User: A tyrosine sits on a helix in the middle of this site, offering both a ring to pack against and a hydroxyl to hydrogen-bond with. The target is a TetR family transcriptional regulator from an unclassified Microbacterium, and the binder is an 87-residue minibinder.

Target: MLTSNIVMPMGVVNGSARREQTRLTRRRILDAATAEFVSKGYHGATITAIARRAEVAPQTVYFVFHNKPELISAVIDDAVLGVDATPPEASAWWEEMRAAATAADALVAFVQGAAPLLERAAFVSVVLKAGSLADTEVQAIQDKHDRMQEAGYRQVIDTVAAKGPLRADLTPATATDALLLLCGDSTYVQLRHDRQWTQAQIVAFLTRVVVDSLLDDPSR

Starting binder: SKLFSGENNEERVLDFLDFMFEHIYESIKEGDSERTILDTFSDFVQLVKEESDFTKEDIKKRLLKYEKKNNVPDDEAKRMLDIFDRI

Backbone model:
Amino acid sequence: MLTSNIVMPMGVVNGSARREQTRLTRRRILDAATAEFVSKGYHGATITAIARRAEVAPQTVYFVFHNKPELISAVIDDAVLGVDATPPEASAWWEEMRAAATAADALVAFVQGAAPLLERAAFVSVVLKAGSLADTEVQAIQDKHDRMQEAGYRQVIDTVAAKGPLRADLTPATATDALLLLCGDSTYVQLRHDRQWTQAQIVAFLTRVVVDSLLDDPSR
Amino acid sequence: SKLFSGENNEERVLDFLDFMFEHIYESIKEGDSERTILDTFSDFVQLVKEESDFTKEDIKKRLLKYEKKNNVPDDEAKRMLDIFDRI
């Protein structure tokens, strides 16, 4: 026992166990950060309050995420990827959209698939936008999020256009702008939070508006 | 307060302050925005004031001691003190 016998060293080092501890700590911090950002806004949320909610030391939060701008960036990335850490383009609903027989069916699949993503991410994205007004570091994070969302919605428009013609007065670029407005973070938050619509109500409405706005003749 | 409880309360506070100062200096080196640096510094200072008997003046004394011990260049030390005075 005392012969330096490694009488079962505490926590026999196991790559799986260490990776799981790190993942669980990161999960606690991200969940706590989401709650603080949503309830207090960007500037009202503090790393020490987030650490307290996550039941970790403040040093741990700073070590993992560096600062508050990088923390909210990670919160948004986590919300976009979801529980299974799946990029939207690798999701089952993206494949359904891509495989749809018509442009209208592709847009329906998109709205239905994007709604759970927006439910997870739209509110924190609006918080990020508000925080960007007075902080250039936060503005840079907002710009990155905007570019990524625009690129993803452009892929949606290109997929839809390959299945049937867009309205004659639209280009792929202006159709992407319309989709970013109609299925954007702010629109979702306004309907979901300000007007208290259910996700099902939002999906039904946006599906109709998006199809009507982007396609001249859905029968084609 | 669980962060600074126990027999060595003052030593624990001083160790935390040194961590805080090191982090803020790294934040400046990384090019973090002034707003982010102020937010971070204010957050740490508020935590210390809530969890201990240290005053802002006590924290300033430790900052000056940290800067001397670590041979912080005069221009960097001045910038840090200017930021600290704004909190």
């Amino acid at each position: 026992m005392l012969t330096s016998n490694i009488v079962m060293p505490m926590g026999v080092v196991n790559g799986s166990a260490r990776r799981e501890q790190t993942r669980l700590t990161r999960r606690r911090i991200l969940d706590a950060a989401t709650a603080e950002f949503v309830s207090k806004g960007y500037h009202g949320a503090t790393i020490t309050a987030i650490a307290r909610r996550a039941e970790v030391a403040p040093q741990t939060v700073y070590f993992v995420f560096h600062n508050k701008p990088e923390l909210i960036s990670a919160v948004i990335d986590d919300a976009v990827l979801g529980v299974d850490a799946t990029p939207p383009e690798a999701s089952a609903w993206w494949e359904e959209m891509r495989a749809a027989a018509t442009a209208a069916d592709a847009l329906v699949a998109f709205v239905q698939g994007a709604a759970p993503l927006l439910e997870r991410a739209a509110f924190v994205s609006v918080v990020l936008k508000a925080g960007s007004l007075a902080d250039t570091e936060v503005q840079a994070i907002q710009d990155k999020h905007d570019r990524m969302q625009e690129a993803g919605y452009r892929q949606v428009i290109d997929t839809v256009a390959a299945k049937g013609p867009l309205r004659a007065d639209l280009t792929p670029a202006t159709a992407t702008d319309a989709l970013l407005l109609l299925c954007g973070d702010s629109t979702y938050v306004q309907l979901r939070h300000d007007r208290q619509w259910t996700q099902a109500q939002i999906v039904a409405f946006l599906t109709r508006v998006v199809v009507d706005s982007l396609l001249d003749d859905p029968s084609r | 307060s669980k962060l600074f409880s126990g027999e060595n309360n003052e030593e624990r506070v001083l160790d935390f302050l040194d961590f805080m100062f090191e982090h803020i200096y790294e934040s400046i080196k990384e090019g973090d925005s002034e707003r982010t640096i102020l937010d971070t510094f204010s957050d740490f200072v508020q935590l210390v004031k809530e969890e201990s008997d240290f005053t802002k003046e006590d924290i300033k004394k430790r900052l000056l001691k940290y800067e001397k011990k670590n041979n912080v260049p005069d221009d960097e030390a001045k910038r840090m003190l200017d930021i600290f005075d704004r909190i």

How do they meet?

Expert: The structures and binding effects here, however plausible, are computed and not measured. That tyrosine is target Y62. The binder's first helix lays F16 and F19 against target Q59, and H23 against Y62 and H66. Its second helix runs from T36, near target N67 and P69, to D43 and L47 at target T48.

User: The first edit to the binder is T36I. What happens?

Expert: It comes out far ahead in the prediction and becomes the running best. On the second helix, threonine hydrogen-bonds to target D135 and E137. Isoleucine gives that up, still touches N67 and P69, and packs against E137, so a nonpolar fit may be worth more here. Binder F16 also reaches target P58, and binder M20 reaches Y62.

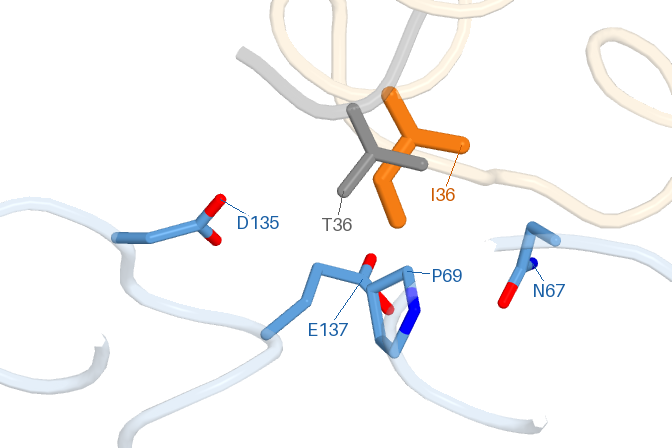
T36I beside target N67, P69, D135 and E137, with the old side chain gray, the new one orange and the target blue. Only one of the repeated predictions is pictured each time, with dashes for its possible hydrogen bonds; the text follows the consensus of the predictions, so the two can differ.

User: What about F19M + H23Y + D43Y?

Expert: The prediction puts this design far behind, with no reliable pose. The edits replace a ring on target Q59 and the binder's hydrogen-bonding partners for H66, T48 and Y62. Their effects can't be separated.

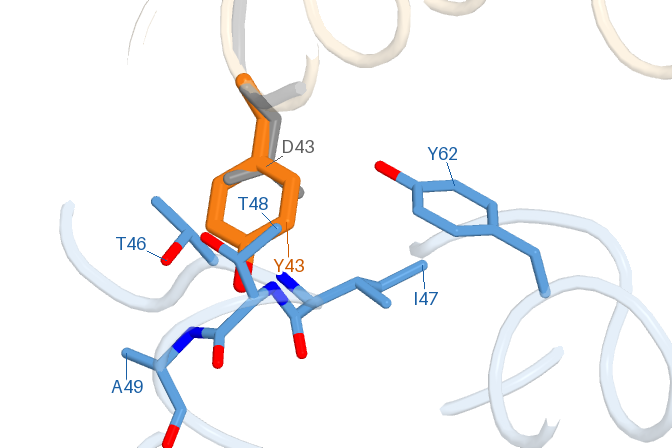
D43Y, laid onto the earlier pose, near target T48 and Y62.

User: And L3Y + F44L + D74E?

Expert: This one comes out ahead in the prediction, and all its edits join the running best. In the binder's N-terminal loop, L3 only packs against target P58. Tyrosine covers A57 too and hydrogen-bonds to the backbone of A51, R52 and V56. Neither binder L44 nor E74 holds a steady contact, so Y3 is the likeliest contributor, though it isn't isolated.

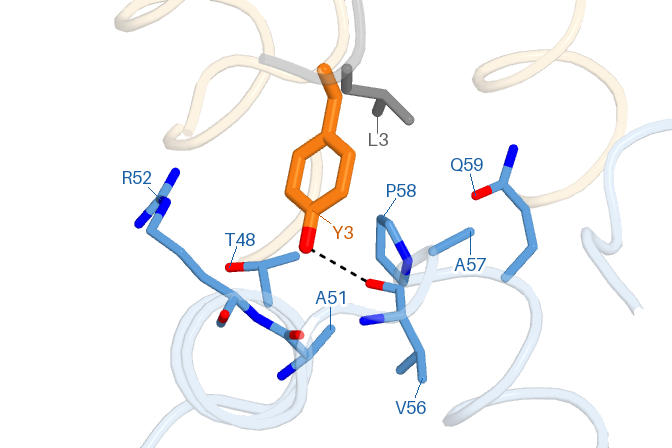
L3Y among target A51, R52, V56, A57 and P58.

User: How does H23F + I36T + L47F do?

Expert: It falls far behind in the prediction. Binder F23 keeps the packing but cannot hydrogen-bond to the backbone of target H66. Binder T36 leaves target P69, while binder F47 adds P58 to its contact with T48. The pose shifts and binder Y3 loses its hydrogen bonds, with no single edit clearly responsible.

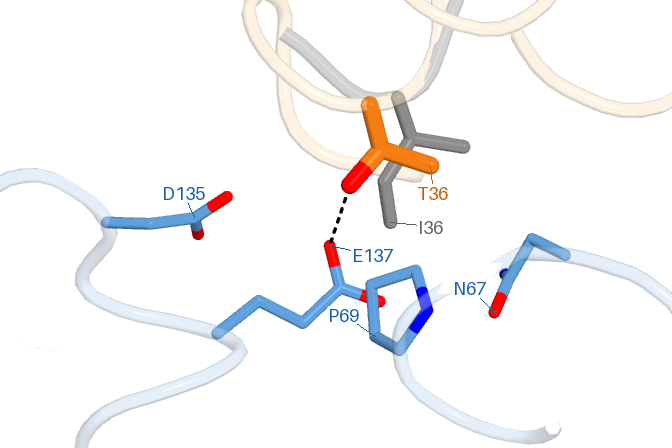
I36T beside target N67, P69, D135 and E137.

User: What does F19W do?

Expert: It comes out behind in the prediction. Phenylalanine on the first helix touches target I6 and Q59, and tryptophan trades I6 for Y62. The bigger ring may crowd its neighbours, since binder F16 loses target P58 and binder M20 loses Y62.

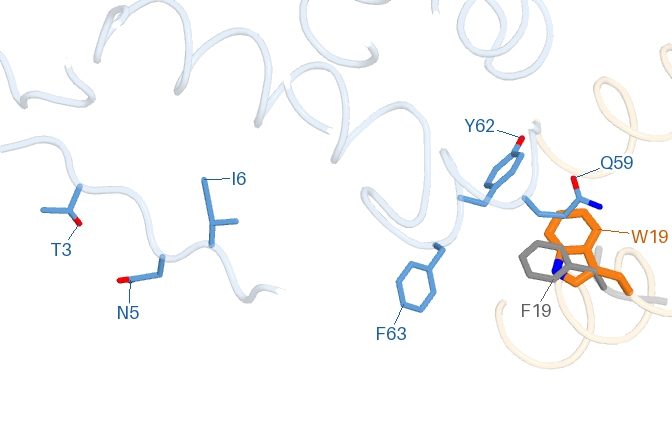
F19W near target I6, Q59 and Y62.

User: And R79K?

Expert: The prediction is about level, so the running best stands. This position on the binder's fourth helix has no steady target contact with either side chain.

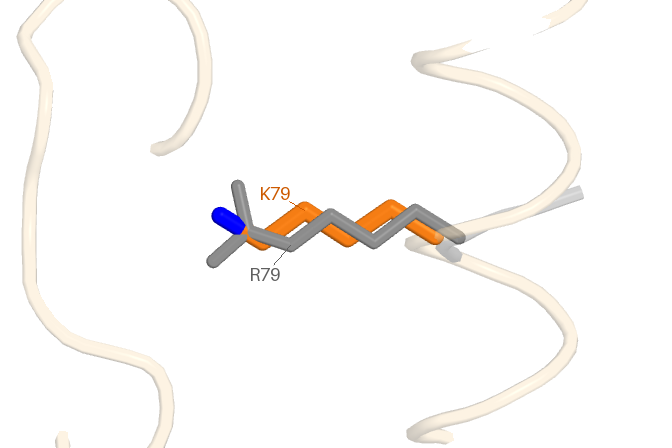
R79K, with no target residue close enough to draw.

User: What about H23F alone?

Expert: It lands far behind in the prediction, without a dependable pose. Histidine both packs against target Y62 and H66 and hydrogen-bonds to the H66 backbone. Phenylalanine offers only the packing, which suggests the polar ring matters.

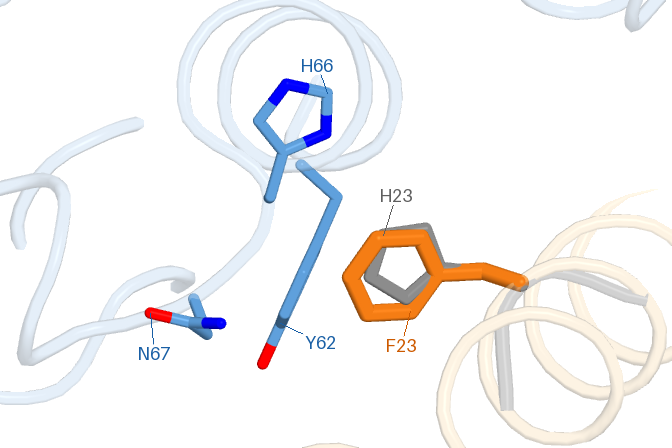
H23F, laid onto the earlier pose, near target Y62, H66 and N67.

User: And M20F?

Expert: That design comes out far behind in the prediction. Methionine on the first helix rests against target Y62, and phenylalanine reaches P58 and Q59 as well. But binder Y3 loses its bonds to target A51 and V56, so the rigid ring may disturb the fit nearby.

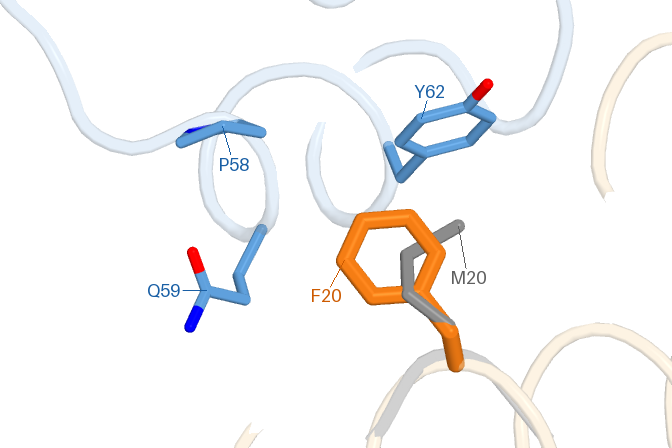
M20F against target P58, Q59 and Y62.

User: How about F19W + R35A + I36T?

Expert: It finishes about even in the prediction and isn't carried forward. Binder W19 again moves from target I6 to Y62, and binder A35 loses arginine's salt bridge to target D135. The pose shifts, and binder Y3's hydrogen bonds go. Meanwhile binder T36 bonds to target D135 and E137, binder S33 to D135, and binder D32 to N67. These might compensate, but the contacts don't fully explain the tie.

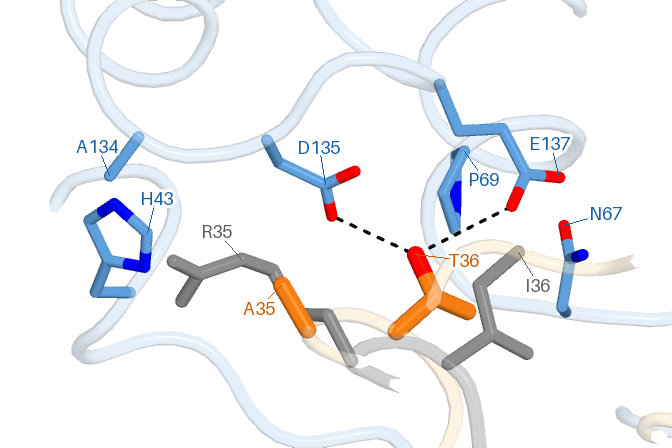
I36T and R35A near target N67, P69, A134, D135 and E137.

User: What happens with R35K?

Expert: The prediction places it behind. Arginine on the second helix forms a salt bridge with target D135 and a hydrogen bond to the A134 backbone, while lysine merely touches D135. In this pose, positive charge alone seems insufficient without arginine's reach and forked tip.

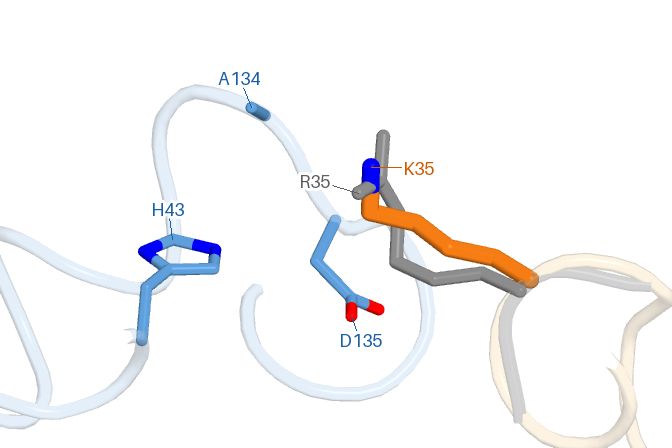
R35K near target H43, A134 and D135.

User: And D32A?

Expert: There is little change in the prediction, and the running best keeps D32. This loop aspartate only grazes target N67, so alanine, with no steady contact, probably gives up little.

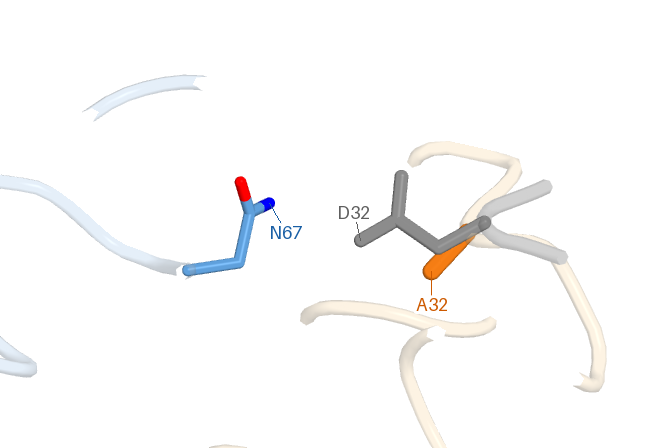
D32A beside target N67.

User: What about D43R?

Expert: It comes out far behind in the prediction. Aspartate on the second helix hydrogen-bonds to target Y62 and to both the side chain and backbone of T48. Arginine holds no steady contact, and the binder takes a different pose. A long, positive donor apparently cannot replace a short acceptor here.

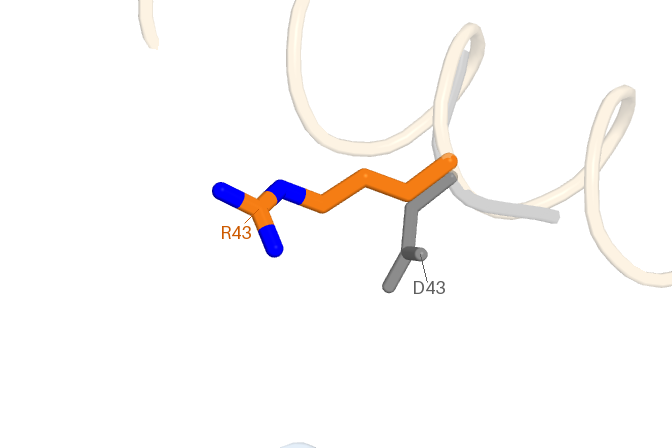
D43R, with the old binder laid onto the new pose and no target residue close enough to draw.

User: And M20I?

Expert: This design ends up behind in the prediction. Isoleucine loses methionine's contact with target Y62, perhaps because it is shorter and branched. Binder Y3 also loses its bonds to target A51 and R52.

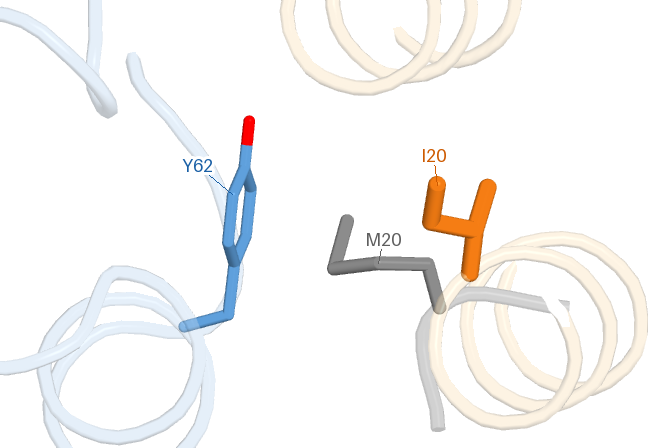
M20I beside target Y62.

User: How does F16G fare?

Expert: Far behind in the prediction, and no convincing pose emerges. Glycine removes the ring that covers target P58 and Q59, and it may also loosen the binder's first helix.

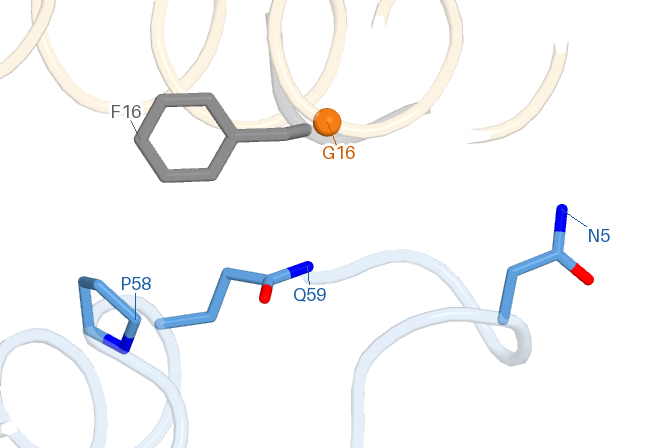
F16G near target P58 and Q59.

User: What about D32S + E50R + E51V?

Expert: Together they come out far behind in the prediction, leaving the pose uncertain. On the second helix, valine removes binder E51's salt bridge to target R52, and binder R50 puts a like charge nearby. That seems likelier to matter than the loop edit, given D32A, but none is isolated.

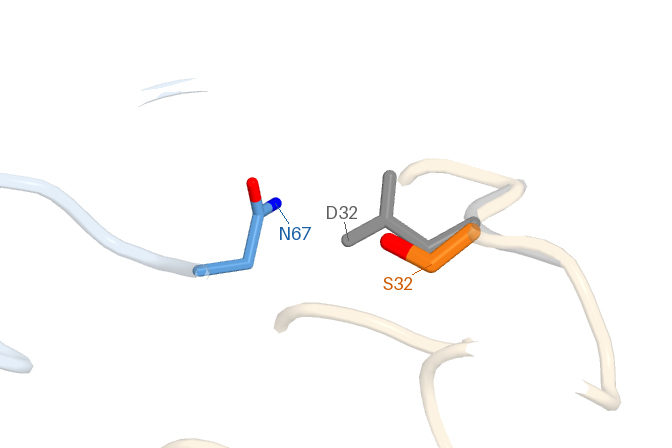
D32S, laid onto the earlier pose, beside target N67.

User: And I36F?

Expert: The prediction leaves it far behind, with no trustworthy pose. Isoleucine fits against target N67, P69 and E137, where a phenyl ring is probably too bulky.

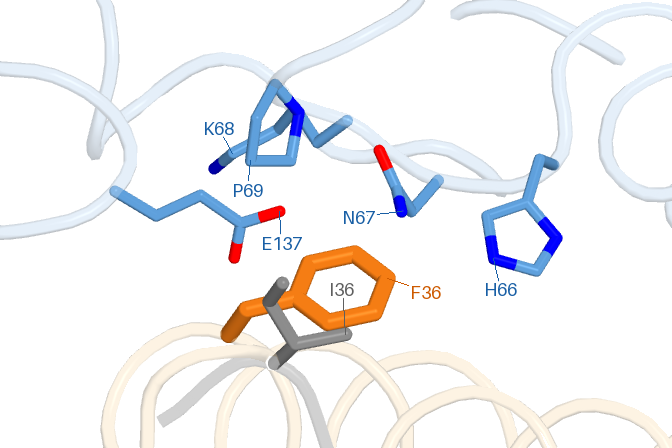
I36F, with target N67, P69 and E137 nearby.

User: How about Y3F + M20D + D32T?

Expert: This design is far behind in the prediction and lacks a reliable pose. Binder F3 has no hydroxyl for the target backbone, binder D20 puts a charge where methionine meets target Y62, and binder T32 alters a marginal contact. The first two are plausible causes, but can't be told apart.

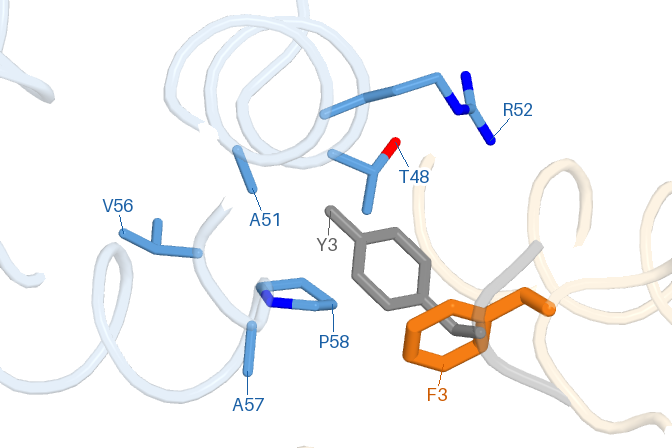
Y3F, laid onto the earlier pose, near target A51, R52, V56, A57 and P58.

User: And M20R?

Expert: It comes out far behind in the prediction, and no pose is convincing. Arginine is long and flexible like methionine, but its charge may be costly to bury against target Y62.

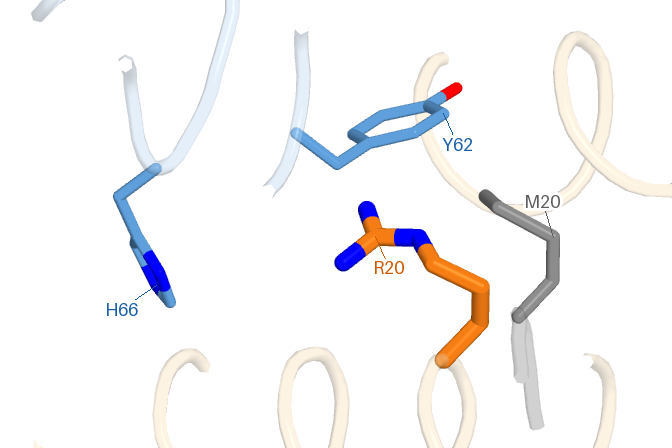
M20R near target Y62 and H66.

User: Which design is best overall?

Expert: The one carrying L3Y + T36I + F44L + D74E. It comes out far ahead of the start in the prediction, with a confidently modelled interface.

Final binder: SKYFSGENNEERVLDFLDFMFEHIYESIKEGDSERIILDTFSDLVQLVKEESDFTKEDIKKRLLKYEKKNNVPEDEAKRMLDIFDRI

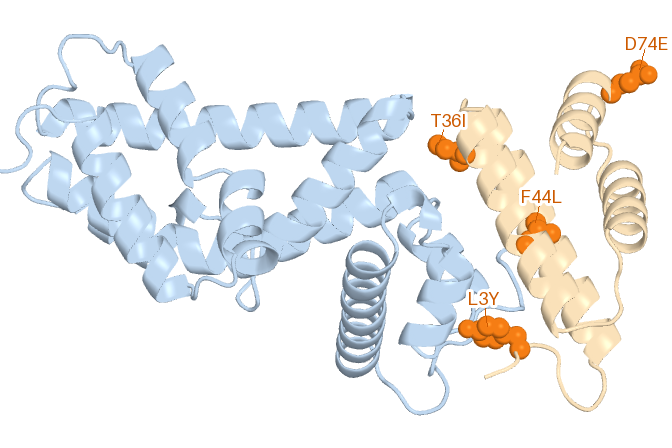
The final complex, with the target pale blue, the binder pale orange and the changed side chains as orange spheres.

User: So what does this target want from a binder?

Expert: Around target Y62, the predictions favor a short hydrogen-bond acceptor at binder D43, a polar ring at H23 and a flexible, uncharged chain at M20. Over target P58 and Q59, they favor phenylalanine at binder positions 16 and 19. Against target N67 and P69, isoleucine does best among the side chains tried at binder position 36, and binder R35 suits target D135. Less certainly, they favor binder Y3 for the target backbone near A51 and binder E51 opposite target R52.

They disfavor bulkier rings at binder positions 19, 20 and 36, charge or branching at 20, stripping away F16's ring, and removing the hydrogen bonds of H23 or D43. Binder positions 32 and 79 tolerate the single edits tried.